How can a small helical protein grip a surface where greasy side chains lie among lysines, arginines and loops with exposed backbone? It has to cover hydrocarbon without stranding the polar groups next door. That was the problem posed by this site on 2-oxo-4-hydroxy-4-carboxy-5-ureidoimidazoline decarboxylase. All structures and binding effects here were computed, and none was tested experimentally.

The target sequence: MSLERLNQMSDAGAAETLRTCCAATRWVQGMVASRPFESVEDLHEKADRLWPGMTTDDWLEAFEAHPKIGDVSSLKAKFANTHDLASGEQSSTSLASDEVLRKLKYGNDAYLEKFGFIFIICATGKSADEMLVRLEERLENTRADEILNAGREQAKITHLRLDKLV

The starting binder, an 88-residue miniprotein: PPDFELLEIAYELFALFFQFGDDPDDESDEFFEELFKAFARTLSEAADDNDDNGSGISEDEAERLMEAFKDGDYEEFERELEEILARQ

In silico complex, binder last:
Amino acid sequence: MSLERLNQMSDAGAAETLRTCCAATRWVQGMVASRPFESVEDLHEKADRLWPGMTTDDWLEAFEAHPKIGDVSSLKAKFANTHDLASGEQSSTSLASDEVLRKLKYGNDAYLEKFGFIFIICATGKSADEMLVRLEERLENTRADEILNAGREQAKITHLRLDKLV
Amino acid sequence: PPDFELLEIAYELFALFFQFGDDPDDESDEFFEELFKAFARTLSEAADDNDDNGSGISEDEAERLMEAFKDGDYEEFERELEEILARQ
Repeated sequence: MSLERLNQMSDAGAAETLRTCCAATRWVQGMVASRPFESVEDLHEKADRLWPGMTTDDWLEAFEAHPKIGDVSSLKAKFANTHDLASGEQSSTSLASDEVLRKLKYGNDAYLEKFGFIFIICATGKSADEMLVRLEERLENTRADEILNAGREQAKITHLRLDKLV
Repeated sequence: PPDFELLEIAYELFALFFQFGDDPDDESDEFFEELFKAFARTLSEAADDNDDNGSGISEDEAERLMEAFKDGDYEEFERELEEILARQ
């Protein structure tokens, strides 16, 4: 949607829309109250101004409620030629990725069991190996440290979602 | 033999982490491309046209799983996979 439409929506409509970017009620209400946004840059700056006010309970609220980012049609378009990717690629790359994928699955299950919330990480610019390294490193942390780490990752994800929104 | 466990793992990781990535950036796609390749390869191996004895999956079943993957529809994916496993 356009930035103009976000600025002109009702408070309730804007709250519902902004919740798709971050589900923490404190953050959502702070963003609604920060309207009108003067630019996409101002939107992102005001989003960042709200993070210091977040309590642990606010972050946990953000981590548990992950609304889907709308339609995945852009993903379908991007991978439309998947037959070409799959048909000629029966090689060793798949075997190496298989073990990493299994370890990612087991590590994510362990993370949720240990900390009581899901493993929050911005996947942008990371390979499966890098994702696994980060997961294994963060499994060693305390819950208190992981709330902070997950909060920093949630902030990155929120910026990506704001870019998709407007 | 089809690796249905890996097929499901690739989909579960994709569904979990897709929410955490940037749609259009090539750098943001590396992880998701790896997941998609693993899913697509495992699905292709399961859809062996030379084995019509029902020991794998049909081309129609493979297409439906691929569409559920591309759509991000985890419930539909699980439903289709459970039906396939039930007839094995």

Mutations always refer to the binder, and the residues they touched belong to the target. Each candidate was built on the running best and compared with it.

The first candidate combined K37->A, in helix 2, with K70->E, in helix 3. The lysines had rested against L85 and K76, respectively. The result was a predicted gain, and both mutations were carried forward. A37 touched L95, while E70 stayed beside K76. An acid probably suited that positive neighbor better, though neither mutation was tried alone.

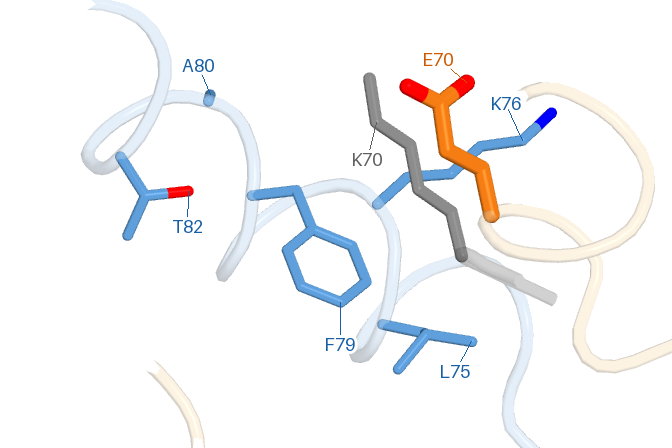
K70->E near target K76 and F79, with the old side chain gray, the new one orange and target residues blue. The close-ups each come from a single predicted structure, whose polar contacts are dashed; the discussion ignores those that don't recur across predictions.

Next came S28->E and F36->N. The loop serine had touched T124 and shared a backbone hydrogen bond with G125, and the phenylalanine had lain against F79. The modelled interface deteriorated. The binder shifted, and neither new residue kept a steady contact. Losing the aromatic pairing was a plausible cause.

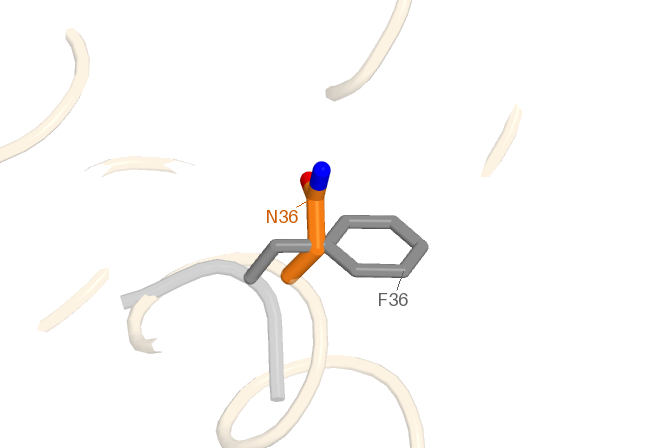
F36->N, with the old binder overlaid on the new pose and no target residue close enough to draw.

D3->E and F32->V altered an aspartate that paired with R102 near D98, and a helix 2 ring that leaned on A123. The predicted loss was large. Both positions disengaged as the binder moved. Valine probably lacked the reach, and even an acid-for-acid swap may have disturbed the salt bridge.

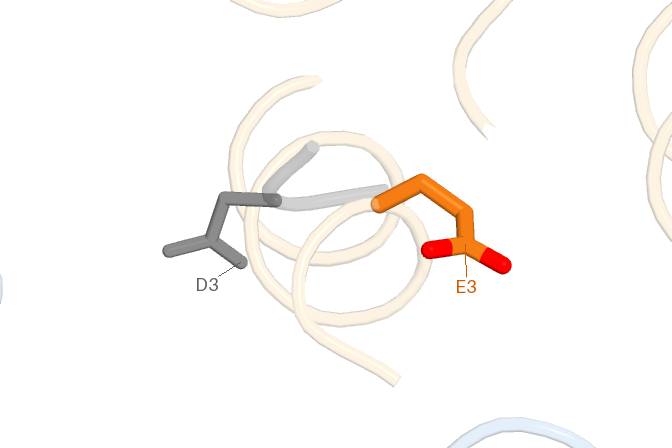
D3->E, with the old binder overlaid on the new pose and no target residue within drawing range.

In helix 1, F18->A and F20->Q replaced a ring lying against K78 and another among H66, I118, I120 and I157. This candidate was a better predicted binder and became the running best. A18 touched I69, while Q20 kept I120 and hydrogen-bonded to the backbone of F119 and I121. An amide could satisfy backbone groups that a phenyl ring could only cover, which may explain the pair's advantage.

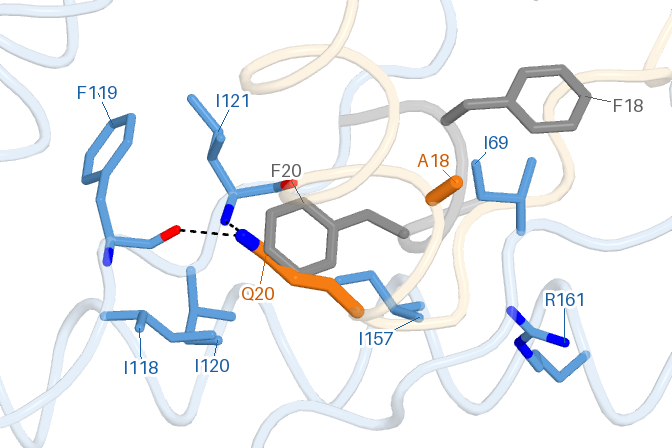
F20->Q and F18->A, with target I69, F119, I120 and I121.

A15->V changed a contact with I69, and F31->V changed a helix 2 residue nestled among L104, S127, A128 and M131. The predicted effect was negative. V15 still met I69, and V31 preserved a backbone hydrogen bond to K126, but it lost L104. The shorter side chain probably underfilled that pocket.

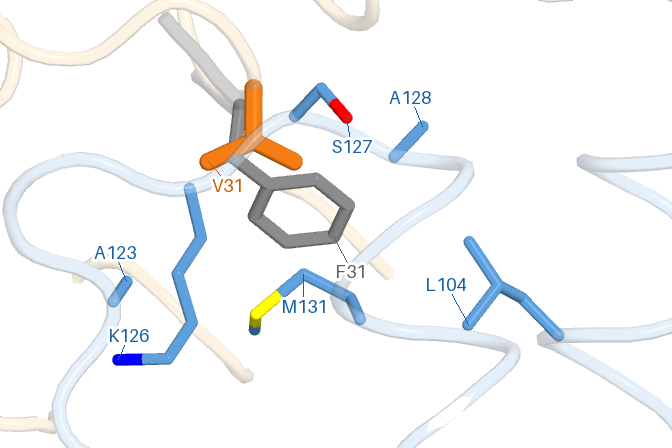
F31->V among target L104, S127, A128 and M131.

F17->Y was paired with E27->G. The helix 1 ring had sat against N108, F119, I121 and M131, whereas the loop glutamate had no steady partner. Predicted binding was essentially unchanged, so the running best stood. Tyrosine kept those contacts and added a hydrogen bond to N108, suggesting that the site tolerated a hydroxyl on the ring.

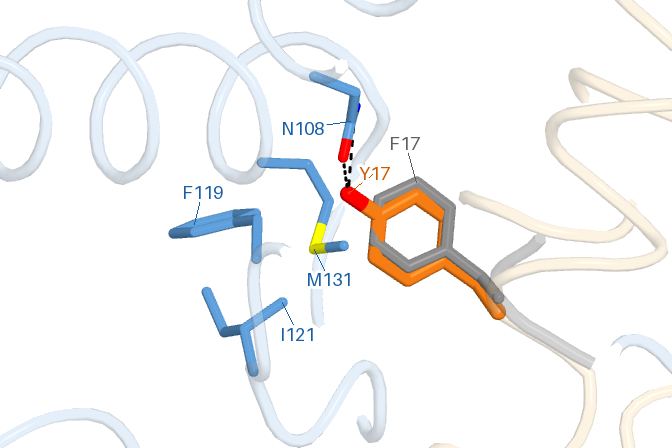
F17->Y beside target N108, F119, I121 and M131.

E27->G returned alongside G21->S, at a loop glycine that had only grazed I157 and R161. The predicted effect was neutral. S21 made a backbone hydrogen bond to R161, and G27 had no steady partner. At this polar edge, the new bond may merely have replaced one to water.

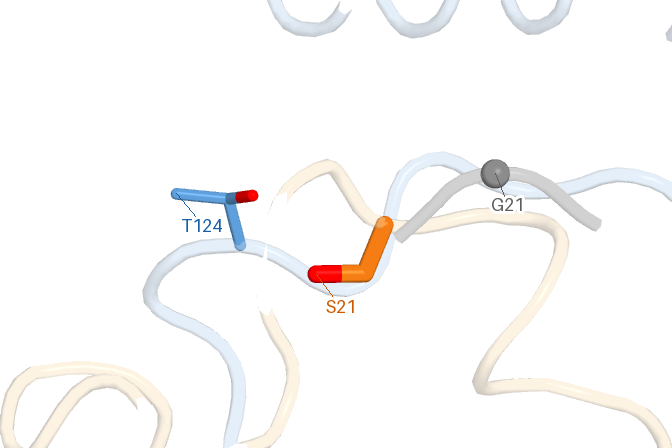
G21->S, with the old binder overlaid on the new pose and target T124 drawn.

In the same loop came D25->N and S28->D. The aspartate had accepted hydrogen bonds from the backbone of S74 and L75, close to the like-charged D71, and the serine's backbone had bonded to G125. The modelled interface neither improved nor deteriorated. N25 bonded to the backbone of D71, S73 and S74, while D28 only brushed G125. Asparagine seemed able to stand in for aspartate.

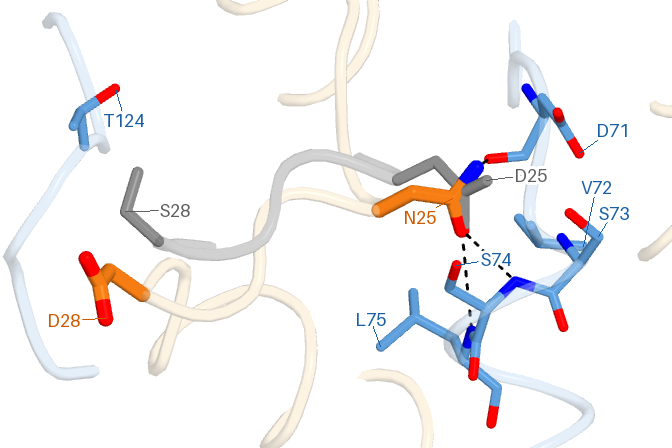
D25->N and S28->D, with target D71, S73, S74, L75 and T124.

F14->H changed a helix 1 ring resting on I69, V72 and L75. Its companion, E34->F, replaced a helix 2 glutamate that lay along S94 and L95 and hydrogen-bonded to the backbone of A96 and A128. This candidate was expected to be a weaker binder. The pose moved, H14 disengaged, and F34 settled against S97, V100, L101 and A128. Each site had apparently received the other's preferred chemistry, polar for greasy and greasy for polar.

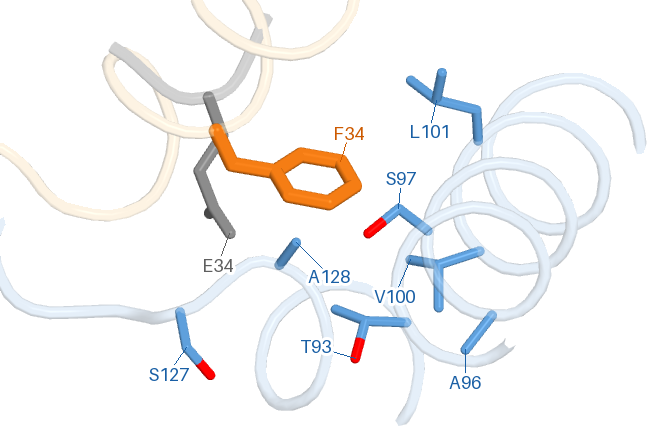
F34 replacing glutamate (E34->F) near target A96, V100, L101 and A128.

F17->V revisited the ring beside F119 and I121, while A38->K changed a helix 2 alanine that just reached L101. A large predicted loss followed. K38 formed a salt bridge with D98, but V17 merely skimmed A123 and M131. The new ion pair probably could not repay the emptied pocket.

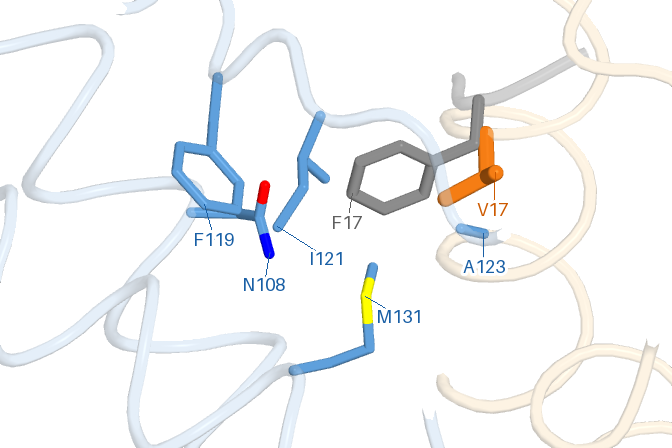
F17->V with target F119, I121, A123 and M131.

D25->H and L35->H put histidines in place of the aspartate bonded to the S74 and L75 backbone and a helix 2 leucine touching L101. The modelled interface deteriorated sharply. H25 lost those hydrogen bonds, and H35 lay against L101 and A128. Histidine may have been too bulky for the first site and too polar for the second.

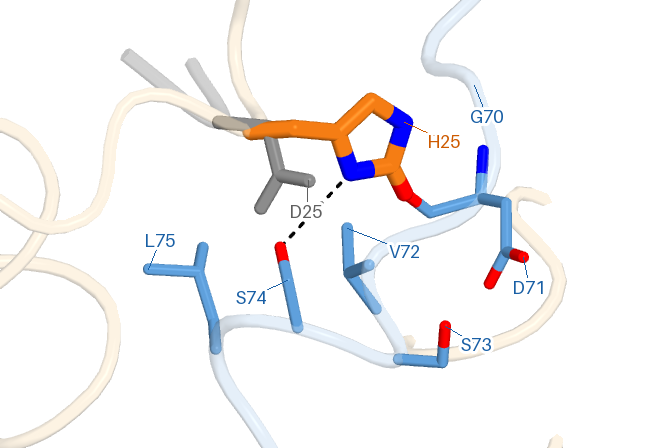
D25->H beside target D71, V72, S74 and L75.

F31->V, at the ring that reached L104, was then combined with S44->Y, at a helix 2 serine in faint contact with H83 and A86. The pair made a poorer predicted binder. Y44 found no steady partner, and V31 again fell short of L104. The repeat with a different companion strengthened the case against valine here.

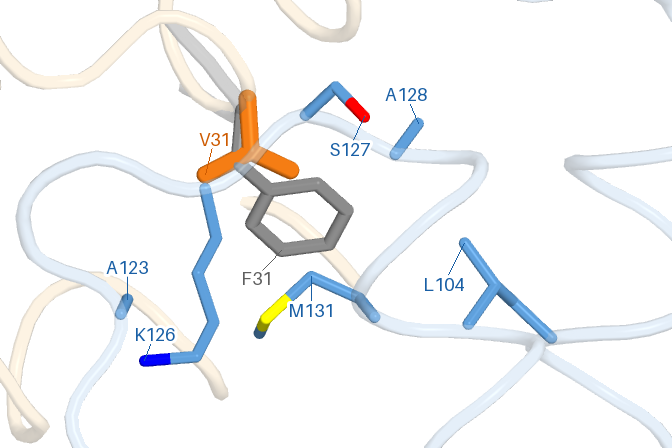
F31->V with target L104, K126, A128 and M131.

D29->R and A37->F enlarged residues that had lightly touched T124 and L95, respectively. The predicted effect was negative. R29 made no steady contact, although F37 spread across K78, F79, T93 and L95. The contacts did not clearly explain this outcome.

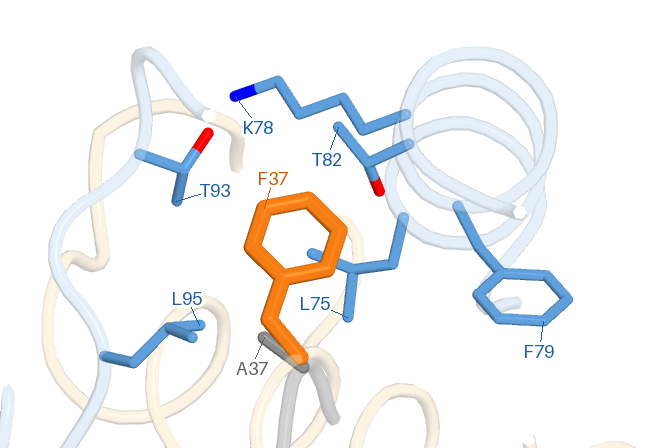
A37->F among target K78, F79, T93 and L95.

F31->Y and L35->M changed the ring between L104 and M131 and the nearby leucine on L101. This brought a predicted loss. M35 retained L101, but Y31 gave up L104 and S127. Unlike position 17, this pocket seemed to accommodate a hydroxyl poorly, though methionine may have contributed.

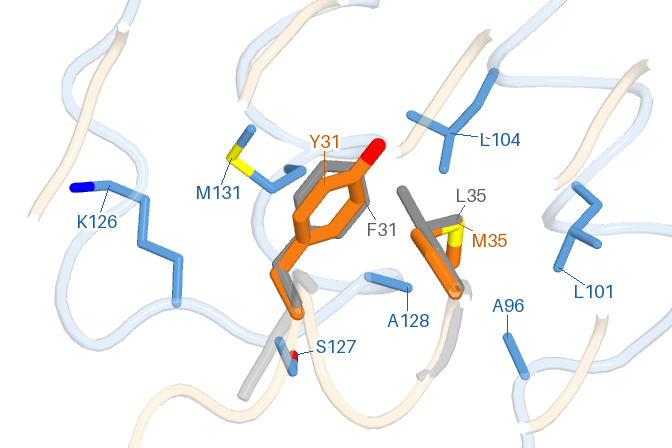
F31->Y and L35->M near target L101, L104, A128 and M131.

D25->K and E34->I replaced the acids bonded to target backbone at S74 and L75, and at A96 and A128. The candidate was expected to bind more weakly. K25 scarcely reached S74, and I34 touched only L101. Neither side chain could accept a hydrogen bond, which probably mattered more than placing a positive charge near D71.

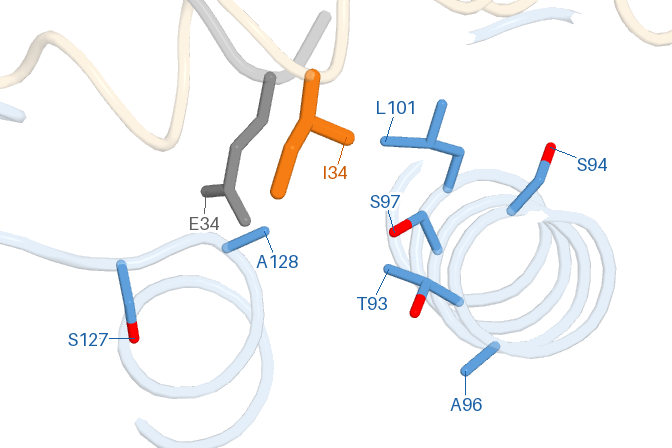
E34->I with target A96, L101 and A128.

E12->L and E33->R changed glutamates that formed salt bridges with K105 and K78, the latter also touching L75. The predicted effect was strongly negative. L12 still lay against K105, but R33 disengaged and the binder shifted. Removing one ion pair and turning the other repulsive was the likely reason.

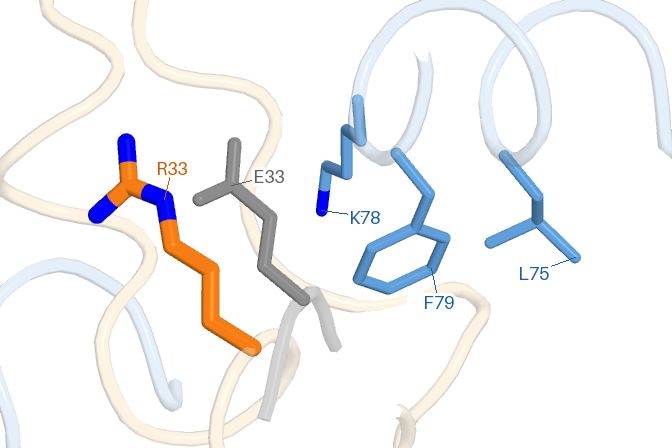
E33->R near target L75, K78 and F79.

F17->M, at the ring contacting N108, F119, I121 and M131, came with E45->D, at a helix 2 position without a steady partner. This was a poorer predicted binder. D45 stayed unengaged, and M17 kept only M131. Hydrophobicity alone seemed insufficient, since only the aromatic side chains had spanned this pocket.

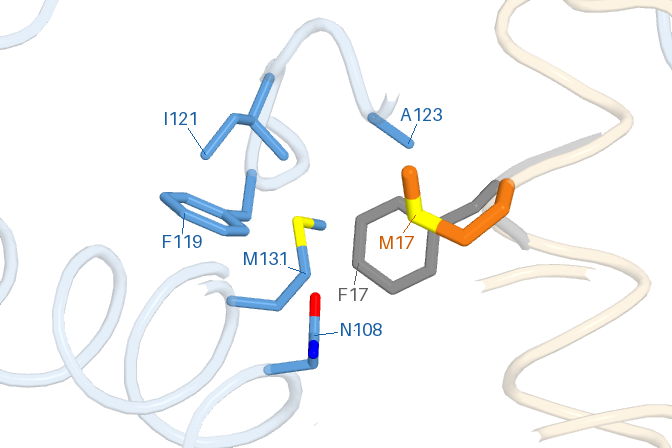
F17->M with target N108, F119, I121 and M131.

The overall best was therefore the fourth candidate, carrying F18->A, F20->Q, K37->A and K70->E. It was expected to be a stronger binder than the starting design, and its interface was modelled with confidence.

Its sequence: PPDFELLEIAYELFALFAQQGDDPDDESDEFFEELFAAFARTLSEAADDNDDNGSGISEDEAERLMEAFEDGDYEEFERELEEILARQ

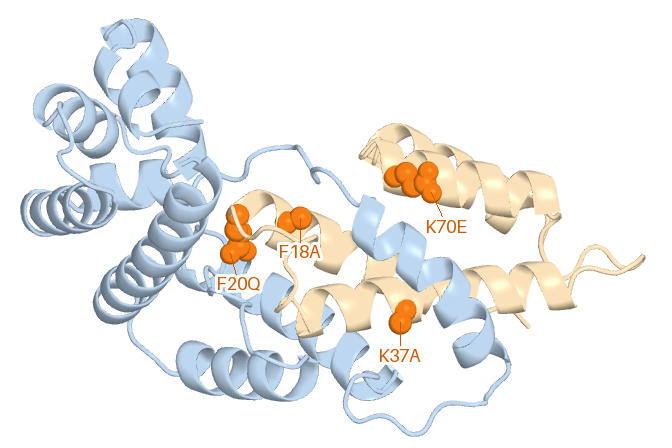
The final complex, with the target pale blue, the binder pale orange and side chains that differ from the start as orange spheres.

So what did this target want? Because mutations came in pairs, the lessons remain inferences. The predictions favored an aromatic ring at binder position 17, against target F119, I121 and M131, and phenylalanine at 31, reaching target L104. They also favored keeping binder F14, F32 and F36 on their nonpolar patches.

Where the target offered backbone, the predictions favored hydrogen-bonding side chains: glutamine at binder position 20, with alanine at 18, aspartate or asparagine at 25, and glutamate at 34. Facing target K105, K78 and K76, they favored acids at binder positions 12, 33 and 70, along with the original D3 near target R102.

The predictions argued against shrinking the pocket-filling rings, giving backbone-binding positions greasy or basic side chains, and pointing a positive charge at the target's lysines. Added contacts alone did not ensure a predicted gain.